How a heavy- and light-chain binder meets ClpS: a variant-by-variant study

Target, the ATP-dependent Clp protease adapter protein ClpS from Planctomycetia: MAASDSAVAEPIVRPIAKKPAPKRPPRYNVILWDDPIHTYDYVIEMMQRLFHHSAIEALKIAEEVDMKGRAVCYTTSKEVAELKRDQIQAYGSDPHSSSPNGSMSASIEPTTA
Starting binder, an antibody Fv with a heavy and a light variable domain: VH: QVQLVQSGAEVKKPGSSVKVSCKASGGDLIIYPISWVRQAPGQGLEWMGWILSFKGKTNYAQKFQGRVIITADESSNTAYMELNSLKSEDTAVYYCAKGPPLMKLGGTSIGVGGFDIWGQGTMVTVSS VL: DIVLTQTPLSLPVSLGDQASISCRSSQSLLDSNGNNYLHWYLQKPGQSPKLLIYKASNRASGVPDRFSGSGSGTDFTLKISRVEAEDLGVYFCSQTLGYPPITFGAGTKLELK

This is the structural model for those sequences.
Amino acid sequence: MAASDSAVAEPIVRPIAKKPAPKRPPRYNVILWDDPIHTYDYVIEMMQRLFHHSAIEALKIAEEVDMKGRAVCYTTSKEVAELKRDQIQAYGSDPHSSSPNGSMSASIEPTTA
Amino acid sequence: QVQLVQSGAEVKKPGSSVKVSCKASGGDLIIYPISWVRQAPGQGLEWMGWILSFKGKTNYAQKFQGRVIITADESSNTAYMELNSLKSEDTAVYYCAKGPPLMKLGGTSIGVGGFDIWGQGTMVTVSS
Amino acid sequence: DIVLTQTPLSLPVSLGDQASISCRSSQSLLDSNGNNYLHWYLQKPGQSPKLLIYKASNRASGVPDRFSGSGSGTDFTLKISRVEAEDLGVYFCSQTLGYPPITFGAGTKLELK
Repeated sequence: MAASDSAVAEPIVRPIAKKPAPKRPPRYNVILWDDPIHTYDYVIEMMQRLFHHSAIEALKIAEEVDMKGRAVCYTTSKEVAELKRDQIQAYGSDPHSSSPNGSMSASIEPTTA
Repeated sequence: QVQLVQSGAEVKKPGSSVKVSCKASGGDLIIYPISWVRQAPGQGLEWMGWILSFKGKTNYAQKFQGRVIITADESSNTAYMELNSLKSEDTAVYYCAKGPPLMKLGGTSIGVGGFDIWGQGTMVTVSS
Repeated sequence: DIVLTQTPLSLPVSLGDQASISCRSSQSLLDSNGNNYLHWYLQKPGQSPKLLIYKASNRASGVPDRFSGSGSGTDFTLKISRVEAEDLGVYFCSQTLGYPPITFGAGTKLELK
């Protein structure tokens, strides 16, 4: 590849120092786990407040948790997923139910795509 | 916050029907139960039934089976209670109310709290 | 149907008195998690009922701490430690364990002597 600045310059292809095209960072799912003591109302409020889900999206997540025992409630970078998991686990008691252990359980996992 | 606003008072003849509306604002009614409760003049409160829009489910008190139809229109965010074959004993104030909150028990719906938001009530008078 | 029996049906008081209202259920309202599905409402003249106490002893948002609920199983009590003019009206208990139907007590009218 000549940088022919002599007669008619050809730009040298710079620099492709960073060889591999960056792979997209792995994405992580935030998993909400069911329990027998938190209400639909609690899950819906939490999904709207922590993740800004619409009412319908929050409802779908609550129903999936209820019917399947778990749901993916958000997919994001690892560091944000860890924060969101921790926010779920610190969200607190359900005022509509006696939840002596406070919050629901959450985990993260890499996406399988 | 959620608010429930009901349609105006109605005067009806025996044998006719009434349909009372309950419009929600400040939240989507699809995500919580809407109950209907009535109160005859000078009397106590009587639960008529509820609708759970997201499950497509209604549940009626046996006393009203066959006469009451509770529906919801998600596009207008409005619930309705229709009572057919009206009698003078149906003269009452009809309330819509949000609730009760639901437990998650593998698809089994159990209400665990009270009615925290009530409509203003709709007087229905049945007289000949 | 679960029957709720309130006593007294009328409770004359002076302002500043303590008031106590009883609700007895025809069957237990206690579940295996320790929740009592008994709730209290106040209906002031010309108004809709307003939730005061849910699950026997939990005050609803904005309810003053002079209101307290107690009891378990079949016997429940609402107490007002110091009656104020704004507390006058009809008090109802209600249960949400055995439905259809959700049922209410007949009411207790709190009124000035």

In bacteria, ClpS delivers selected proteins to the Clp protease for degradation. The site studied here combines a loop (Asp34 to Thr39), the helix that follows it from Tyr40, a second helix from Ala55 to Asp66, and a loop around Pro95 to Ser98. It mixes a greasy patch (Ile44, Ala55, Ile56, Leu59) with several acids (Asp34, Asp35, Asp41, Glu63, Asp66). Everything below, structures and effects alike, is a likely but unverified prediction from a structural model, not a measurement. Binder residues carry the label heavy or light and are numbered sequentially along each chain; unlabelled residues belong to ClpS.

In the starting design, heavy Ile30, Ile31 and Phe54 cover the greasy patch. Heavy Lys104 forms salt bridges with Asp34 and Asp35, while light Tyr54 and Lys55 rest on the loop at Pro95 to Ser97. This design is the first incumbent, and each variant is compared with the incumbent of the moment.

What happens with heavy Pro101→Leu/Met103→Ile? Both positions lie in the long third heavy loop, where Pro101 touches His96 and Met103 touches Ile37. Prediction: the variant is expected to be about neutral, and the incumbent stays. The loop shifts: Leu101 and Ile103 now both contact Tyr40, with backbone hydrogen bonds to Asp41 and Tyr40, but the salt bridge from heavy Lys104 to Asp34 disappears. Gains and losses may roughly cancel.

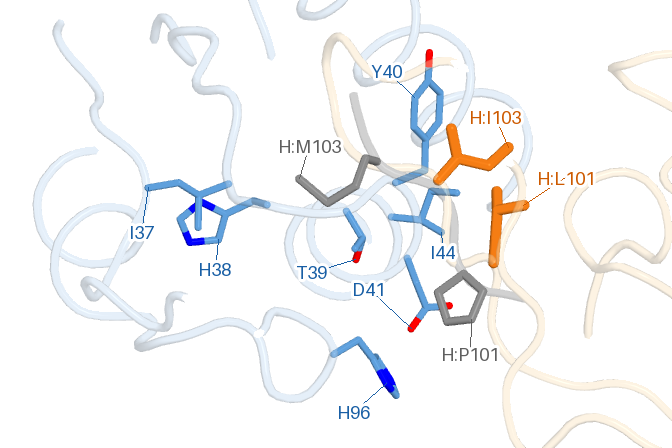
Close-up of heavy Pro101→Leu and Met103→Ile, with the old side chains in gray, the new ones in orange and target residues including Tyr40, Asp41 and His96 in blue. Throughout, dashed lines are the polar contacts of just the one model drawn; the text goes by what most predictions agree on, which may be fewer bonds.

What happens with heavy Phe54→Val/Leu105→Lys? Phe54, in the second heavy loop, covers Tyr40, Leu59 and Glu63; Leu105 offers its backbone to Asp66. Prediction: the pair is expected to hurt, so the incumbent stays. The model settles on no clear placement, so no new contacts can be read. Val is much smaller than Phe and would probably cover less of the patch, though the two changes cannot be separated.

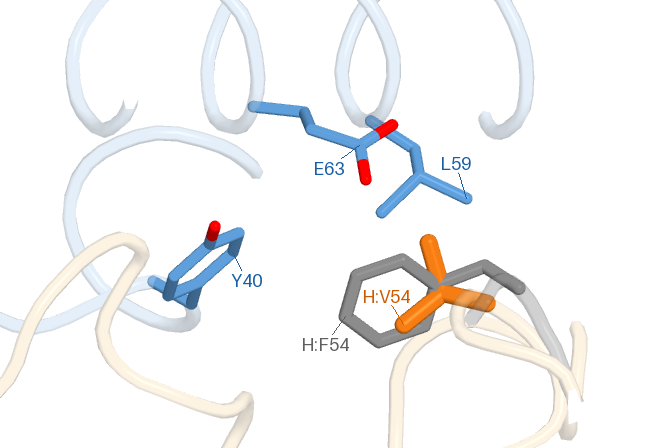
Close-up of heavy Phe54→Val, laid onto the earlier design's pose, with Tyr40, Leu59 and Glu63.

What happens with heavy Pro33→Ile/Pro101→Leu and light Tyr54→Trp? Heavy Pro33 has no steady contact with ClpS, and Pro101 touches His96. Light Tyr54, a framework residue next to the second light loop, touches Pro95 and His96 and hydrogen-bonds to the backbone of Pro95. Prediction: the three changes together are predicted to stabilize the complex, and this variant becomes the incumbent. Leu101 gains contact with Tyr40 and a backbone hydrogen bond with Asp41. Trp54 keeps both neighbors but loses the hydrogen bond, and its larger aromatic surface may compensate. Ile33 still touches nothing steadily, and no single change can be credited.

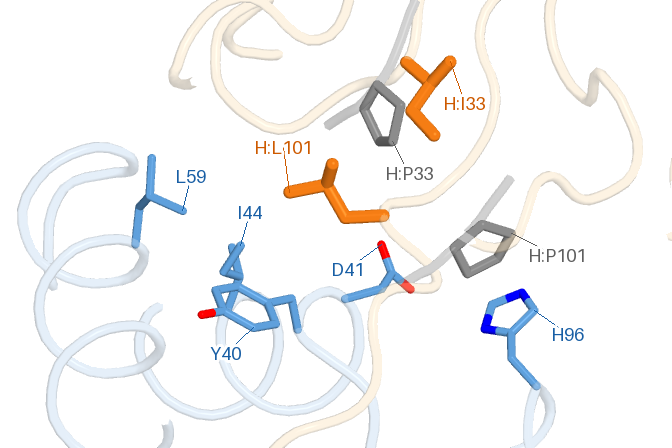
Close-up of heavy Pro101→Leu and Pro33→Ile, with target residues including Tyr40, Asp41 and His96.

What happens with heavy Lys104→Leu/Leu105→His? In the incumbent, Lys104 makes only loose contact with the loop from Pro36 to Tyr40, while Leu105 nestles against His38, Tyr40, Val43 and Met104. Prediction: the variant is predicted to destabilize the complex and is set aside. His105 turns to Asp34, Asp35 and Pro36 and gains hydrogen bonds there, and heavy Lys55 gains a salt bridge with Glu63. These polar gains probably do not repay the lost greasy contacts, which include part of heavy Phe54's coverage.

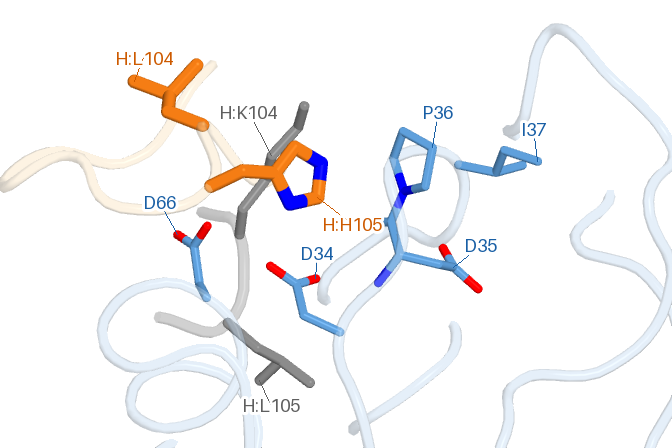
Close-up of heavy Leu105→His and Lys104→Leu, with the old binder laid onto the new pose, near Asp34, Asp35, Pro36 and Asp66.

What happens with heavy Phe54→Ile/Lys104→Arg? Phe54 covers Tyr40, Leu59 and Glu63, and Lys104 sits loosely over the Pro36 to Tyr40 loop. Prediction: this is expected to hurt, and the incumbent stays. Ile54 reaches Ala55, Ile56 and Leu59 but no longer Tyr40 or Glu63, which suggests that a smaller side chain without a ring spans less of the site. Arg keeps the positive charge at 104, so loss of charge cannot be the explanation there.

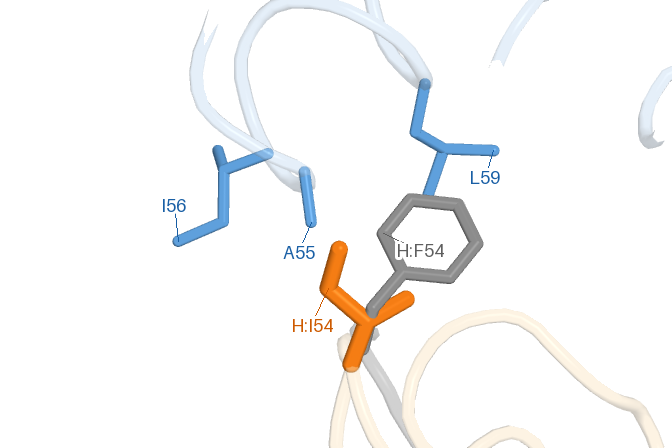
Close-up of heavy Phe54→Ile, with the old binder laid onto the new pose, near Ala55, Ile56 and Leu59.

What happens with heavy Ile31→Leu/Phe54→Arg/Leu105→Arg? Ile31, in the first heavy loop, sits against Ile44 and Ala55; Phe54 and Leu105 hold the contacts already described. Prediction: the triple change is predicted to destabilize the complex strongly, and it is dropped. No reliable placement emerges. Two charged side chains replace two greasy ones, a likely cost, but the share of each change is unknown.

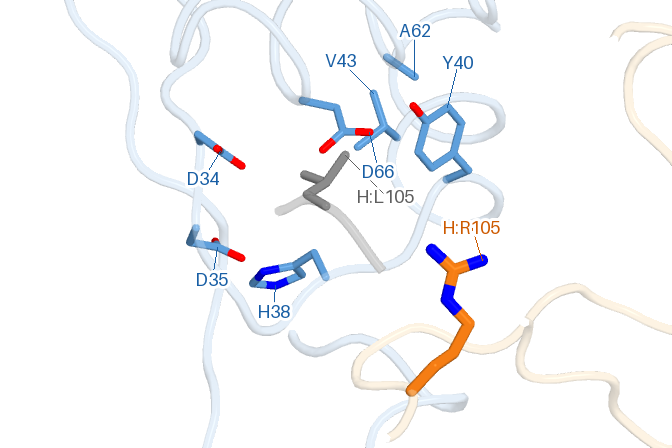
Close-up of heavy Leu105→Arg, laid onto the earlier design's pose, with target residues including His38, Tyr40, Val43 and Asp66.

What happens with heavy Ile30→Tyr/Met103→Tyr? Ile30 touches Leu59, and Met103 contacts Tyr40 through both its side chain and a backbone hydrogen bond. Prediction: the variant is expected to hurt, and the incumbent stays. Yet Tyr30 touches Ile56 as well as Leu59, and Tyr103 keeps both contacts with Tyr40. The only listed loss is heavy Pro100 against Asp41, so the contacts do not really explain the result.

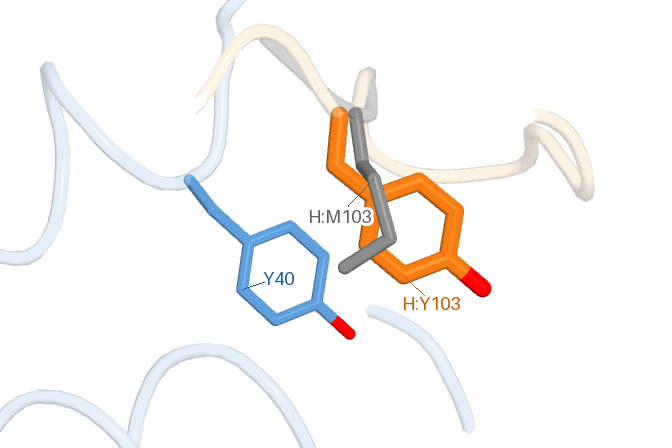
Close-up of heavy Met103→Tyr, with Tyr40.

What happens with heavy Ile31→Lys and light Trp54→Val? Ile31 rests on Ile44 and Ala55, and Trp54 on Pro95 and His96. Prediction: the pair is predicted to destabilize the complex by a wide margin, and it is not kept. The model finds no dependable pose. A charged Lys among greasy neighbors is a plausible cause, but Val also removes the light chain's large aromatic ring.

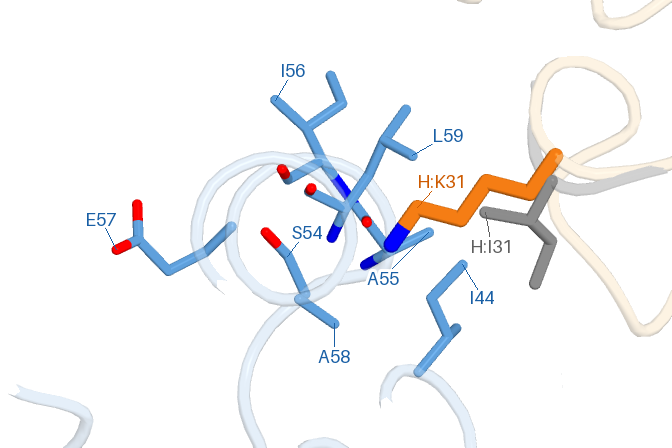
Close-up of heavy Ile31→Lys, laid onto the earlier design's pose, with target residues including Ile44, Ala55 and Leu59.

What happens with heavy Ile30→Gln/Leu105→Phe? Ile30 touches Leu59; Leu105 contacts His38, Tyr40, Val43 and Met104 and shares a backbone hydrogen bond with His38. Prediction: the variant is expected to help by a large margin and becomes the incumbent. Phe105 now meets Asp34, His38, Thr39, Tyr40, Val43, Ala62, Val65 and Asp66, while Gln30 moves to Ile56. The larger aromatic side chain probably fills this pocket better than Leu, although the Gln30 change arrives with it.

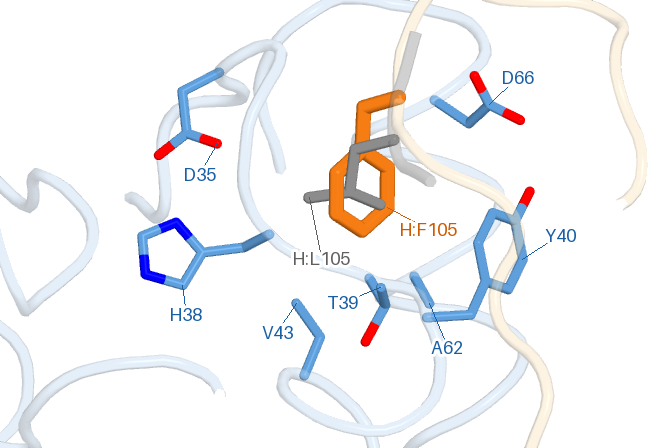
Close-up of heavy Leu105→Phe, with target residues including His38, Tyr40, Val43, Ala62 and Asp66.

What happens with heavy Ile31→Trp/Phe54→Ile? Ile31 now touches Ile44, Ala55 and Leu59, and Phe54 covers Tyr40, Leu59 and Glu63. Prediction: this is predicted to destabilize the complex severely, so the incumbent stays. No firm pose appears. Both new residues are greasy, so lost hydrophobic character is not the answer; a poor fit in size is a reasonable guess.

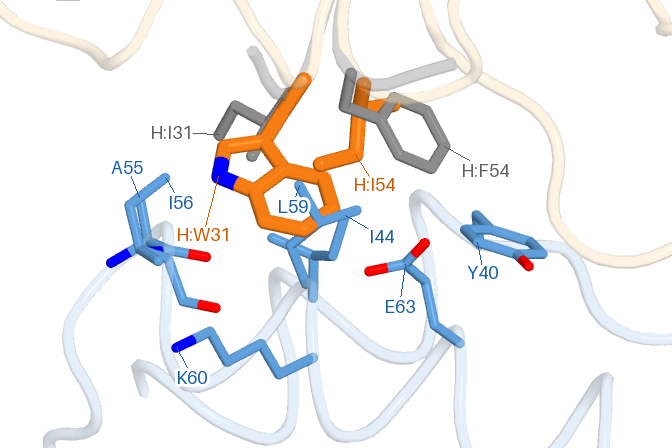
Close-up of heavy Ile31→Trp and Phe54→Ile, laid onto the earlier design's pose, with target residues including Tyr40, Ile44, Ala55 and Leu59.

What happens with heavy Gln30→Tyr/Phe105→Tyr? Gln30 touches Ile56, and Phe105 fills the broad pocket between Asp34 and Asp66. Prediction: the variant is expected to hurt badly, and it goes no further. The pose is uncertain. Tyr at 105 keeps the ring but adds a polar hydroxyl, which may be unwelcome in a snug pocket; the change at 30 could also contribute.

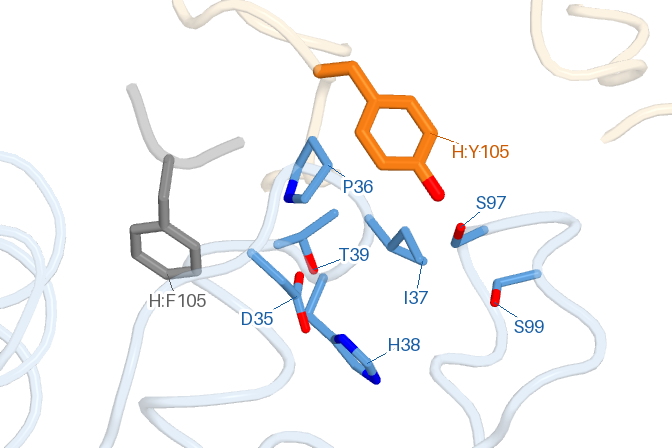
Close-up of heavy Phe105→Tyr, laid onto the earlier design's pose, with target residues including Ile37, His38 and Thr39.

What happens with heavy Lys104→Arg/Phe105→Leu? Lys104 touches Ile37 and Thr39, and Phe105 keeps its wide set of contacts. Prediction: the pair is predicted to destabilize the complex, leaving the incumbent in place. Leu105 retreats to His38, Tyr40, Val43 and Met104, and Arg104 makes only fleeting contacts. The smaller side chain at 105 likely leaves part of the pocket uncovered.

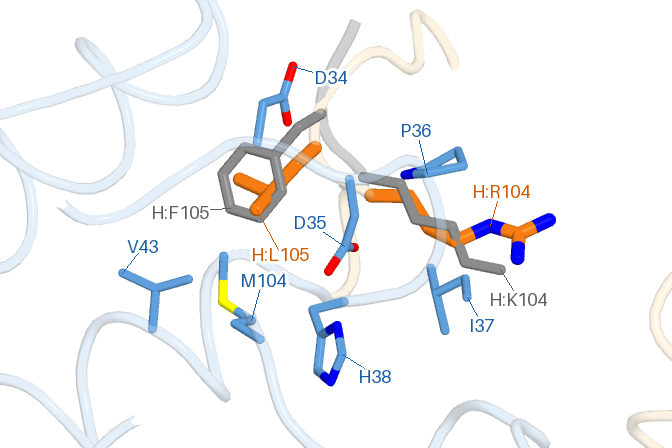
Close-up of heavy Phe105→Leu and Lys104→Arg, with target residues including Asp34, His38, Val43 and Met104.

What happens with heavy Lys104→Leu and light Trp54→Tyr? Lys104 touches Ile37 and Thr39; Trp54 touches Pro95 and His96. Prediction: the variant is expected to hurt greatly and is rejected. Leu104 keeps only Thr39, and Tyr54 only His96. Leu also removes a positive charge from an acidic site, which may matter, but these modest contact losses do not account for so large an effect.

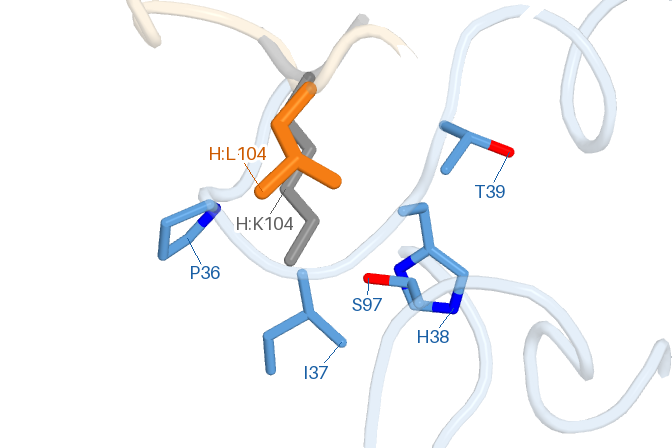
Close-up of heavy Lys104→Leu, with target residues including Ile37, His38 and Thr39.

What happens with heavy Met103→Ile and light Tyr37→Leu? Met103 contacts Tyr40 and shares a backbone hydrogen bond with it; light Tyr37, in the first light loop, has no steady contact with ClpS. Prediction: the pair is predicted to stabilize the complex, and it becomes the incumbent. Ile103 keeps both links to Tyr40, and Leu37 still touches nothing steadily. Light Lys55 gains a hydrogen bond to the backbone of Pro95, while heavy Lys104 loses Ile37. The contacts offer only a partial explanation.

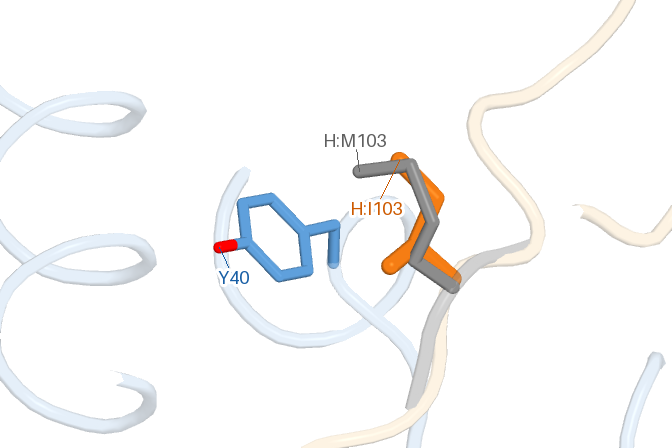
Close-up of heavy Met103→Ile, with Tyr40.

What happens with heavy Leu102→Glu and light Asn35→Ser? Leu102 rests on His96, and Asn35, in the first light loop, on Ser98. Prediction: the variant is expected to hurt, and the incumbent stays. Glu102 keeps His96 and adds a hydrogen bond to it, but Ser35 holds Ser98 only weakly and light Lys55 loses its hydrogen bond to Pro95. Adding a negative charge to an acidic site may also count against it.

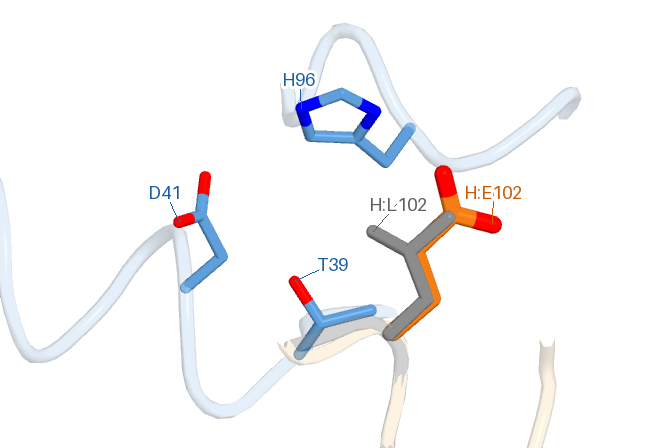
Close-up of heavy Leu102→Glu, with Thr39, Asp41 and His96.

The overall best is therefore the variant with heavy Met103→Ile and light Tyr37→Leu, built on the earlier gains and predicted to be far better than the starting design.

Final design, heavy and light chains: VH: QVQLVQSGAEVKKPGSSVKVSCKASGGDLQIYIISWVRQAPGQGLEWMGWILSFKGKTNYAQKFQGRVIITADESSNTAYMELNSLKSEDTAVYYCAKGPLLIKFGGTSIGVGGFDIWGQGTMVTVSS VL: DIVLTQTPLSLPVSLGDQASISCRSSQSLLDSNGNNLLHWYLQKPGQSPKLLIWKASNRASGVPDRFSGSGSGTDFTLKISRVEAEDLGVYFCSQTLGYPPITFGAGTKLELK

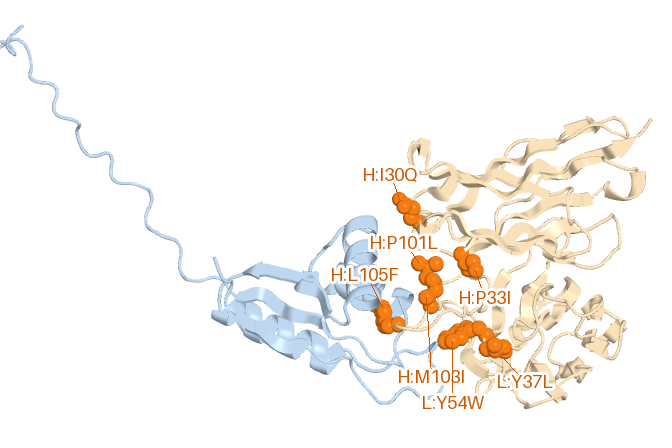
The whole final complex, with the target in pale blue, the binder in pale orange and the side chains that differ from the start as orange spheres.

What does this target want from a binder? The predictions favor a large, purely greasy aromatic at heavy 105, where Phe fills the pocket between His38 and Asp66; every variant there with Leu, Tyr, His, Lys or Arg falls short of its Phe or Leu incumbent. They favor keeping Phe at heavy 54, over Tyr40, Leu59 and Glu63, and Ile at heavy 31, against Ile44, Ala55 and Leu59, since every replacement tried at either position comes with a loss. On the light chain, Trp54 against Pro95 and His96 looks preferable to Tyr or Val. Heavy 101 and 103 suit Leu and Ile, which keep backbone hydrogen bonds with Asp41 and Tyr40, though their benefit depends on the accompanying changes. Heavy Lys104 is best left alone, even though its contacts are slight. The predictions advise against charged side chains in the greasy contacts and an added acid near His96. Because every variant combines changes, these lessons are leanings for each position, not isolated proofs.